# Fitting a nanobody to a dinitrogenase cofactor biosynthesis domain

A surface that mixes acidic, basic and nonpolar side chains with exposed backbone poses an awkward chemical problem. A binder has to cover the nonpolar parts while replacing the water it strips from the polar ones. Here that surface belonged to a dinitrogenase iron-molybdenum cofactor biosynthesis domain-containing protein from Heliobacteriaceae, and the binder was a nanobody. Nothing was measured: all structures and outcomes were computed predictions.

Target sequence: MSILAIPVEGAQVCDHFGHSKSFAFIRLEDGKIVNQEILPTPTMQNRHEEFPLWFSSKQVDAVIVVRIGGGVYKTLKQKGMEIFKTSPASLEEAVQRFVQNTLDKVQEDELVSCGHKHH

Starting nanobody: DVQLQASGGGSVQAGGSLRLSCVASQNILTTYTMGWYRQVPGSQRERVALINPEVIVYAGSVEGRFTISRDNAKNSIYLQMNNLKPEDSAVYYCRAFYGRSYWGQGTQVTVSS

The predicted pose of the binder on its target:
């Protein structure tokens, strides 16, 4: 049993985690989807704090993204979640890639090269 | 396939202590997120504690009373449970997660008032 959180726009994985208006929550058992729920992203004042709390309340084990910011990456990792990257895909394709263990984890050093933060 | 063997359950009076152990069949603790979950009849399994190389996370209801630890040389994780309460009575499961999950057989913990 594993629980995934995936940013979605329509039937597609959203390219930007932080701008996604909806998330799919997928429960997997023995490589099969046993539950799927698509929920609107709540209004948040501090996304770095509130995404980990929301996902923890759903007992999320892993997040699948195309891109993710370093701040929210860090706070999700601090809650024990693993973050996997996919090339652009439909929701169904992304879930199948995860089930087949063909997705790579996002590494922290990938994210450091993207940002000049706090001028 | 990873196989997990959990042990150390039992019966204890409230305020007592138990230590659970989980041994993995393979050397996985440096890669996998390991954890303890518990389940009472009629409910979903709930997360109790997680450990990986970067972090340790506890459920709020057990923080300060339970301690998860690992011994990489023995491919084992442990759950030290102190100041046990009747609400802690459940079947306890260990888990290894890295994209796929592996679960041990449950070990019963019973706390009497």
């Amino acid at each position: 049993m594993s629980i995934l959180a995936i940013p979605v726009e329509g039937a597609q994985v959203c390219d930007h985690f932080g701008h996604s208006k909806s998330f799919a929550f997928i429960r997997l058992e023995d490589g099969k989807i046993v539950n799927q729920e698509i929920l609107p992203t709540p209004t948040m004042q501090n996304r770095h704090e509130e995404f980990p709390l929301w996902f923890s309340s759903k007992q999320v084990d892993a997040v699948i993204v195309v891109r993710i910011g370093g701040g929210v990456y860090k706070t999700l990792k601090q809650k024990g979640m693993e973050i996997f990257k996919t090339s652009p895909a439909s929701l169904e394709e992304a879930v199948q890639r995860f089930v087949q263990n063909t997705l790579d984890k996002v590494q922290e050093d990938e994210l450091v090269s993207c940002g000049h933060k706090h001028h | 396939d990873v196989q997990l063997q959990a042990s150390g359950g039992g019966s204890v009076q409230a305020g007592g202590s138990l230590r659970l152990s989980c041994v993995a069949s393979q050397n996985i603790l440096t890669t996998y997120t390991m954890g303890w979950y518990r389940q009472v009849p009629g409910s979903q399994r709930e997360r109790v504690a997680l450990i990986n190389p970067e972090v340790i996370v506890y459920a709020g209801s057990v923080e300060g009373r339970f301690t998860i630890s690992r011994d990489n040389a023995k491919n084992s994780i442990y759950l030290q449970m102190n100041n046990l309460k009747p609400e802690d009575s459940a079947v306890y499961y260990c888990r290894a997660f890295y994209g796929r999950s592996y679960w041990g057989q449950g070990t019963q913990v019973t706390v009497s008032s």

Numbering is sequential along each chain, rather than by an antibody scheme. In the starting model, the nanobody's Arg47 and Arg95 formed salt bridges with target Asp61 and hydrogen bonds to nearby backbone, while its Phe97 lay across target Asp61, Ala62, Glu82 and Phe98. CDR2 met the target helix bearing Lys77, Gln78 and Lys79. Each step was compared with the reference, meaning the best design up to that point, and mutations were carried forward only if they improved on it.

## Step 1: V55P

V55P, in CDR2, was predicted to destabilize the complex severely. Val55 had rested against target Gln78, and with proline there the nanobody could not be placed reliably. Proline removes a backbone NH and restricts the chain, so it may have distorted the segment facing the helix.

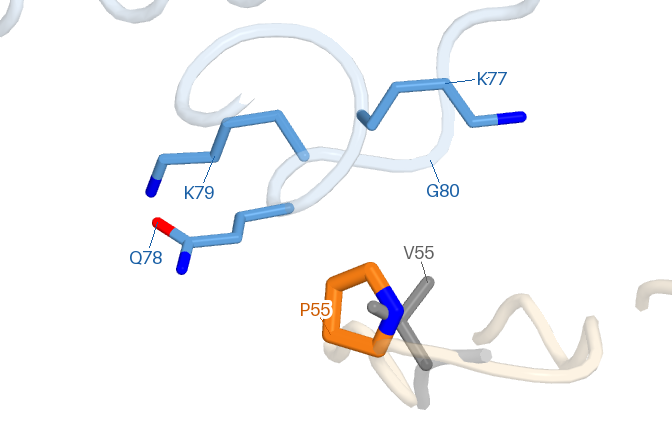
V55P laid onto the reference pose, with the old side chain in gray, the new one in orange, and target Lys77, Gln78, Lys79 and Gly80 in blue. Dashes in these pictures mark polar contacts in a single prediction; the description keeps to bonds found in a majority of the models.

## Step 2: T31S

Predicted affinity was essentially unchanged by T31S in CDR1. Thr31 had no consistent partner, whereas the serine's backbone formed a hydrogen bond to target Lys105. Such a bond may do little more than replace one to water, and threonine stayed.

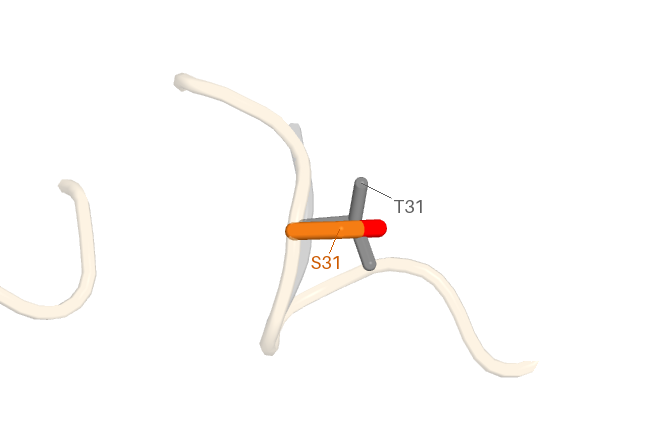
T31S, with no target residue near enough to be drawn.

## Step 3: G99E

With G99E in CDR3, predicted affinity fell steeply. Gly99 had only grazed target Ser2, Phe84 and Phe98, and the glutamate variant had no well-defined binding mode. A carboxylate beside those aromatic rings would probably lose water without finding a compensating charge.

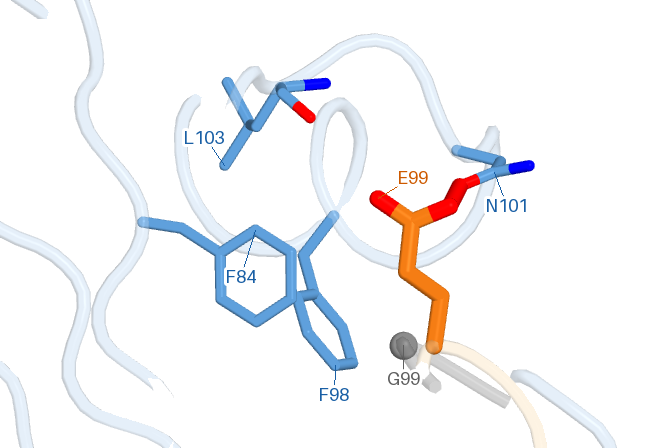
G99E beside target Phe84, Phe98, Asn101 and Leu103.

## Step 4: E54Q

E54Q, in CDR2, left predicted affinity about where it was. Glu54 had formed a salt bridge with target Lys77, while the similarly sized but neutral glutamine made no lasting contact. The ion pair therefore seemed to contribute little, although the reference kept it.

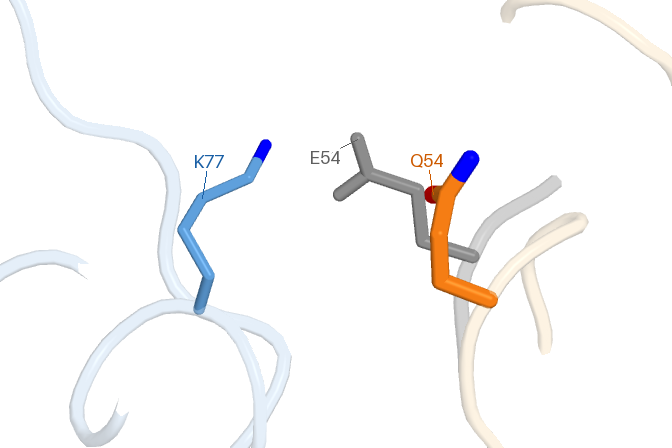
E54Q and target Lys77.

## Step 5: L50F

L50F was predicted to destabilize the complex greatly. Leu50, in CDR2, had been in light contact with target Lys79 and Gly80, and with phenylalanine the docking became uncertain. Light contact need not mean spare room, and a rigid ring may have been too bulky so near the target backbone.

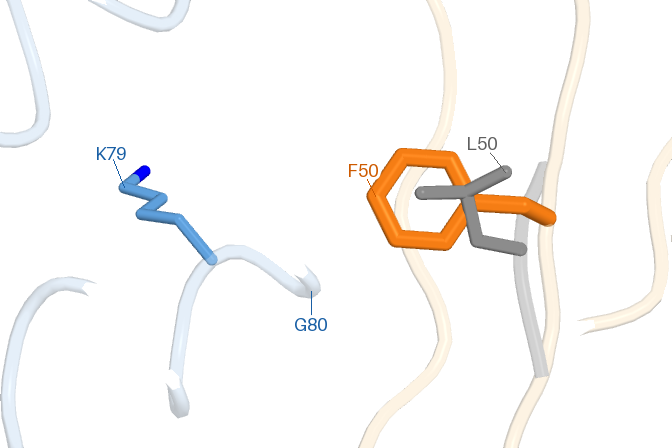
L50F next to target Lys79 and Gly80.

## Step 6: G99F

Predicted affinity rose with G99F, and this variant became the reference. Where glycine had offered almost no surface, the new ring lay against target Phe98 and Asn101. The neighbouring binder residue, Tyr98, also settled against target Phe84, although the backbone of binder Arg47 lost its hydrogen bond to target Gln59. An aromatic side chain plausibly suited this patch better than the charged glutamate had.

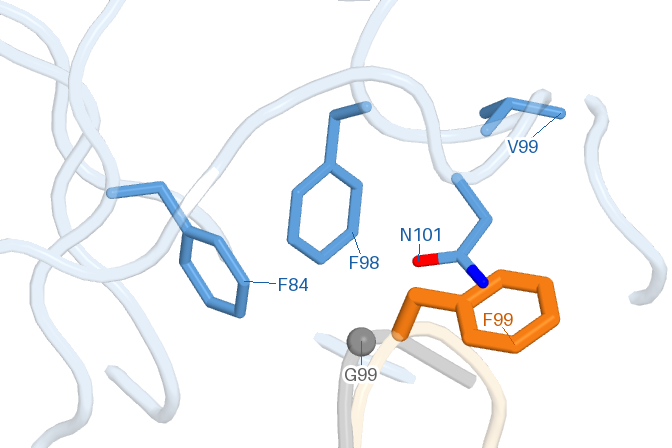
G99F among target Phe84, Phe98, Val99 and Asn101.

## Step 7: T33R

T33R, in CDR1, brought a large fall in predicted affinity. Thr33 had been hydrogen-bonded to target Glu82, and no dependable arrangement emerged for the arginine variant. The nearby target acids might seem to invite a positive charge, but in this background the long side chain was apparently not accommodated.

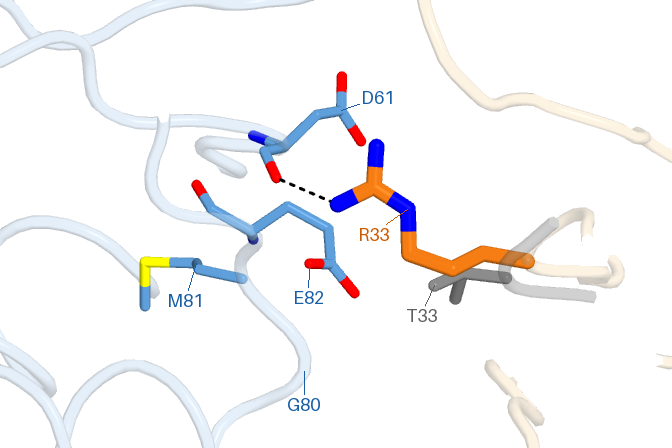
T33R near target Asp61, Gly80, Met81 and Glu82.

## Step 8: Y98V

Y98V, in CDR3, was predicted to destabilize the complex strongly. Tyr98 had leaned on target Phe84 and Lys105, which the short, branched valine scarcely reached. Binder Phe99 also shifted from target Phe98 to Phe84. Hydrogen bonds appeared from binder Gln44 to target Arg27 and from the binder's Arg47 backbone to target Gln59, but evidently did not make up for the altered loop.

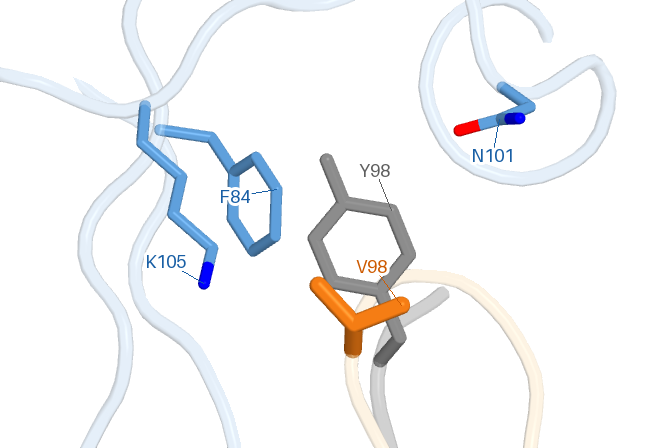
Y98V with target Phe84, Asn101 and Lys105.

## Step 9: V57I

Predicted affinity fell with V57I in CDR2. Both side chains sat against target Lys79, so the visible differences lay elsewhere. Binder Arg47 gave up its salt bridge to target Asp61 and its bond to the Val60 backbone, engaging the Lys79 backbone instead. Binder Phe97 lost contact with target Phe98, while binder Gln44 gained a hydrogen bond to target Gln59. The extra methylene may have nudged the nanobody out of register.

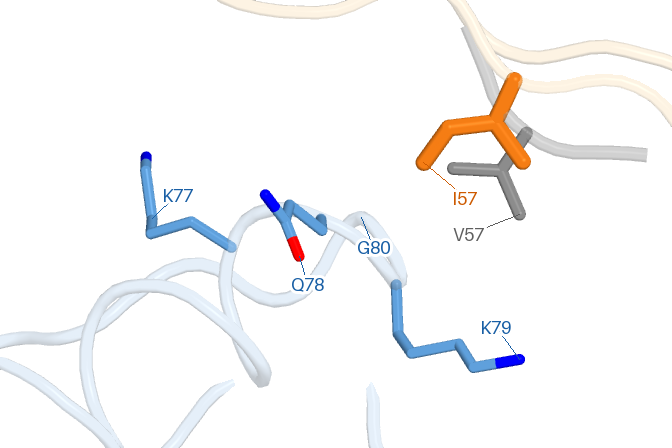
V57I alongside target Lys77, Gln78, Lys79 and Gly80.

## Step 10: S101W

S101W, in CDR3, sharply lowered predicted affinity. Ser101 had made hydrogen bonds to the backbone of target Met1 and to Ser2, whereas the tryptophan variant found no convincing placement. Exchanging a small hydroxyl for an indole probably both removed those bonds and crowded the target's N-terminus.

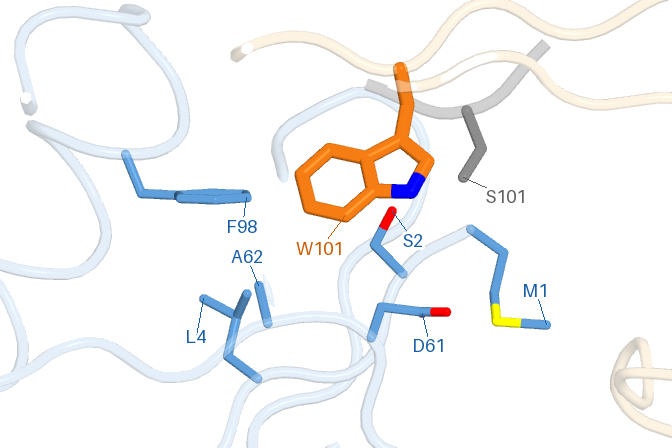
S101W amid target Met1, Ser2, Leu4, Asp61, Ala62 and Phe98.

## Step 11: T31W + T33K + F97D

Together, T31W + T33K + F97D were predicted to destabilize the complex severely. In the reference, Thr31 had brushed target Lys105, Thr33 had bonded to target Glu82, and Phe97 had covered target Ser2, Asp61, Ala62 and Phe98. The variant could not be docked with confidence. Replacing a central ring with a carboxylate next to target Asp61 was a plausible cause, but the mutations' effects could not be separated.

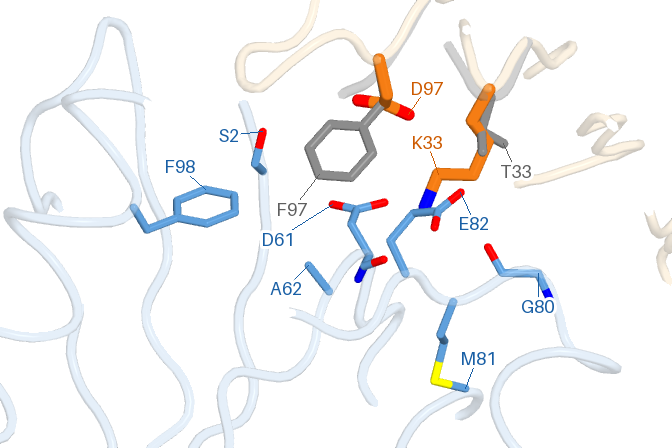
F97D and T33K laid onto the reference pose, near target Ser2, Asp61, Ala62, Glu82 and Phe98.

## Step 12: S101R

Predicted affinity dropped steeply with S101R. Serine had bonded to target Ser2 and the Met1 backbone, and arginine left the nanobody's position unresolved. Since tryptophan had fared similarly despite very different chemistry, size was a likely common problem.

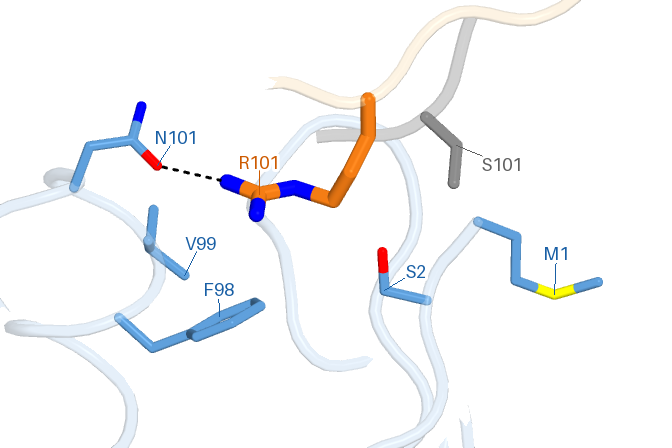
S101R with target Met1, Ser2, Phe98, Val99 and Asn101.

## Step 13: Y98M

Y98M was predicted to destabilize the complex. Methionine only skimmed target Phe84 and Phe98, in place of tyrosine's fuller contact with Phe84 and Lys105. The backbone of binder Arg47 regained its bond to target Gln59. A flexible nonpolar chain seemed less disruptive than valine, but was still a poor substitute.

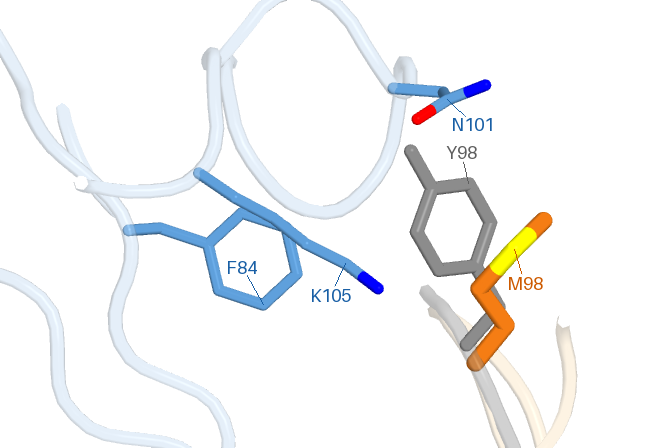
Y98M beside target Phe84, Asn101 and Lys105.

## Step 14: Y98N

Y98N was predicted to stabilize the complex, and it joined G99F in the reference. Asparagine kept only a glancing contact with target Phe84 and none with Lys105, and binder Phe97 came away from target Phe98. The gains were in the framework, where the backbones of Arg45 and Arg47 bonded to target Gln59, and Arg47 also engaged that residue's backbone.

Lost tyrosine packing alone therefore could not explain the valine and methionine results. The position may prefer a polar group, which tyrosine and asparagine share, or it may act through the shape of CDR3.

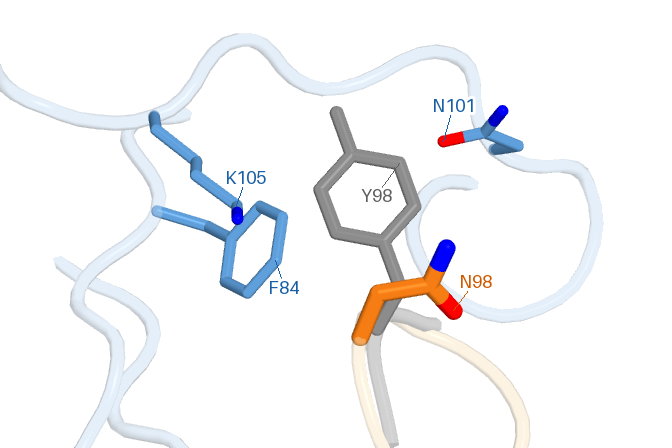
Y98N near target Phe84, Asn101 and Lys105.

## Step 15: T33R

On the new reference, T33R lowered predicted affinity greatly. Thr33 by now lay at the fringe of target Gly80 and Glu82, while arginine bonded to the backbones of target Asp61 and Gly80 and stretched along Glu82. Binder Arg47, however, lost its salt bridge to target Asp61 and its bonds to the Gln59 and Val60 backbones. The new arginine appeared to gain its contacts at the expense of more valuable ones.

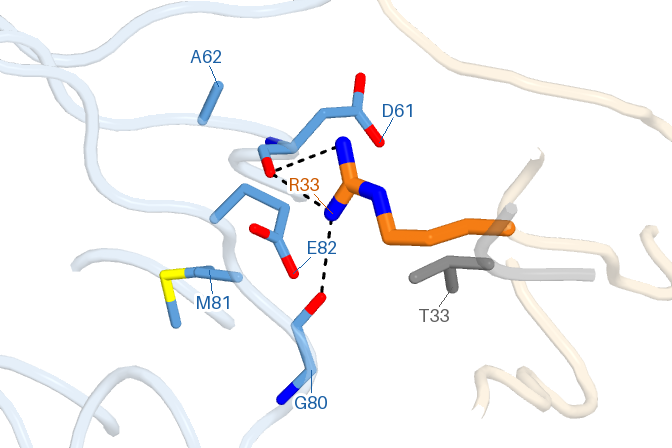
T33R among target Asp61, Ala62, Gly80, Met81 and Glu82.

## Step 16: T33R + P53D + F99G

With T33R + P53D + F99G, predicted affinity rose, and the whole set entered the reference. In place of threonine's marginal contacts, Arg33 formed a salt bridge with target Asp61 and a hydrogen bond to the Gly80 backbone, this time without dislodging binder Arg47. Neither proline nor aspartate at CDR2 position 53 made persistent contact. Restoring Gly99 gave up the ring's packing against target Phe98 and Asn101. Elsewhere, binder Arg95 gained a bond to target Ser2, and binder Trp103 closed onto target Met1.

T33R alone had been harmful, and glycine had earlier been inferior to phenylalanine. Looser loops may have let the arginines share target Asp61, but no single mutation could be credited.

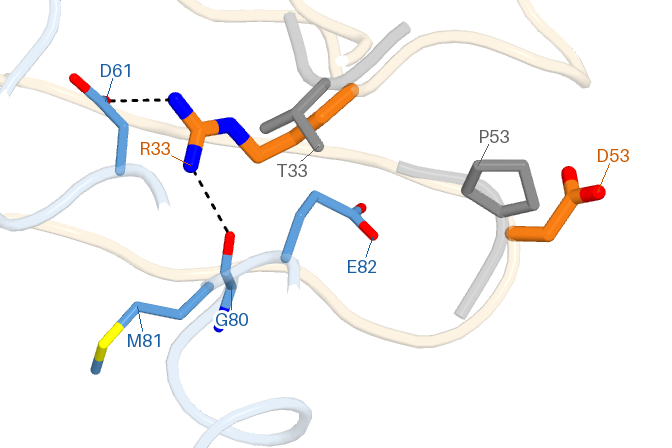
T33R and P53D, with target Asp61, Gly80, Met81 and Glu82.

## Step 17: G99T

G99T was predicted to destabilize the complex strongly. Glycine had hardly met target Phe84 and Phe98, whereas threonine pressed against both and against Asn101, to which it also hydrogen-bonded. Meanwhile binder Arg33 traded its salt bridge with target Asp61 for a bond to that residue's backbone and contact with Met81, and binder Phe97 left target Glu82. The local gains probably came at the cost of geometry in the centre of the interface.

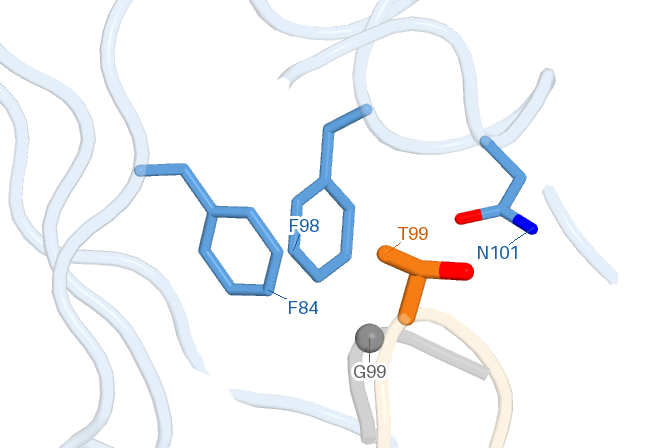
G99T next to target Phe84, Phe98 and Asn101.

## Step 18: S101R

In this background, S101R caused a large fall in predicted affinity. Ser101 was now only loosely associated with target Met1 and Ser2. Arginine lay along Met1 and reached target Asp30 in a salt bridge, and binder Arg33 added a bond to the target's Asp61 backbone. These contacts did not explain the fall, although it matched the earlier results for large residues here.

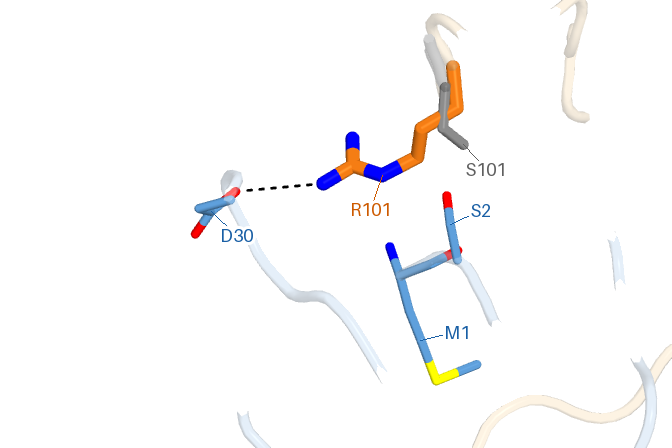
S101R alongside target Met1, Ser2 and Asp30.

## Step 19: R33K

R33K sharply reduced predicted affinity. Lysine preserved the salt bridge to target Asp61 and the bond to the Gly80 backbone, and added one to the Asp61 backbone, but binder Arg95 lost its bond to target Ser2. So modest a change in contacts explained the result only partly. Arginine's broad, planar guanidinium may have organized this crowded polar cluster in a way that a compact ammonium group could not.

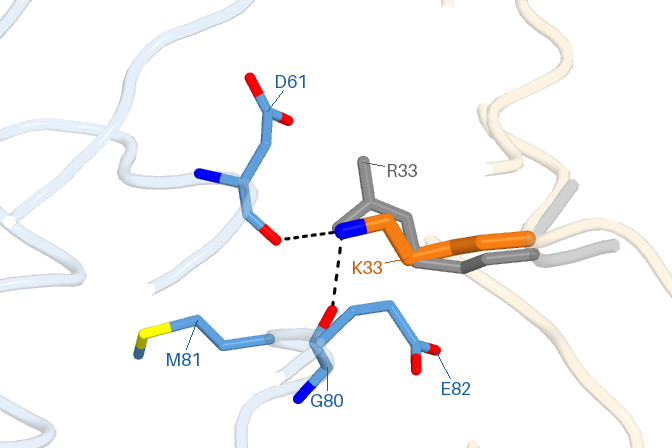
R33K with target Asp61, Gly80, Met81 and Glu82.

## The resulting design

The best design was the one from step 16. It differed from the start by T33R + P53D + Y98N, with position 99 back at glycine. Its interface was modelled with confidence, and its predicted affinity was far above that of the starting nanobody.

Final nanobody: DVQLQASGGGSVQAGGSLRLSCVASQNILTTYRMGWYRQVPGSQRERVALINDEVIVYAGSVEGRFTISRDNAKNSIYLQMNNLKPEDSAVYYCRAFNGRSYWGQGTQVTVSS

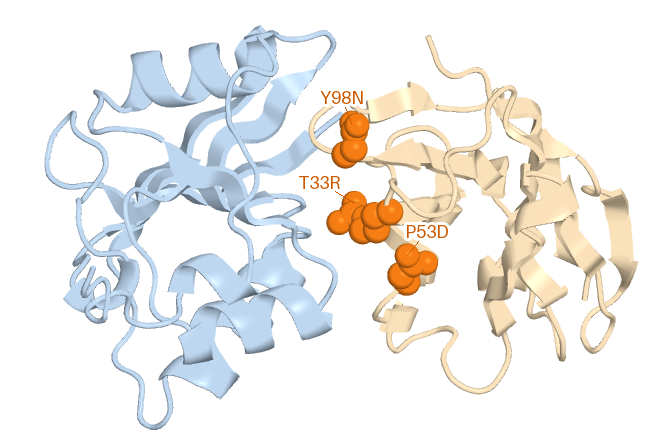
The whole final complex, with the target in pale blue, the nanobody in pale orange and side chains that differ from the start as orange spheres.

## What this target wants from a binder

The predictions favored an interface built around target Asp61, with binder Arg33, Arg47 and Arg95 each pairing with its carboxylate and bonding to nearby target backbone. Lysine did not substitute at position 33, and arginine was favored there only in company with P53D + F99G. Around this cluster, binder Phe97 covered target Asp61, Ala62 and Glu82, binder Trp103 met target Met1, and the binder's compact Val55 and Val57 rested on the helix at target Gln78 and Lys79. At the edges, binder Gln44 and Arg100 reached target Arg27 and Asn101, respectively, while the charge on binder Glu54 appeared dispensable.

In the binder's CDR3, the models favored asparagine at 98 over tyrosine, and both over valine or methionine, along with a small serine at 101. Position 99 took phenylalanine or glycine according to background, and fared poorly with glutamate or threonine. The predictions also argued against proline at binder position 55 and extra bulk at 50, 57 or 101. Above all, they disfavored new local contacts that came at the price of a salt bridge to target Asp61.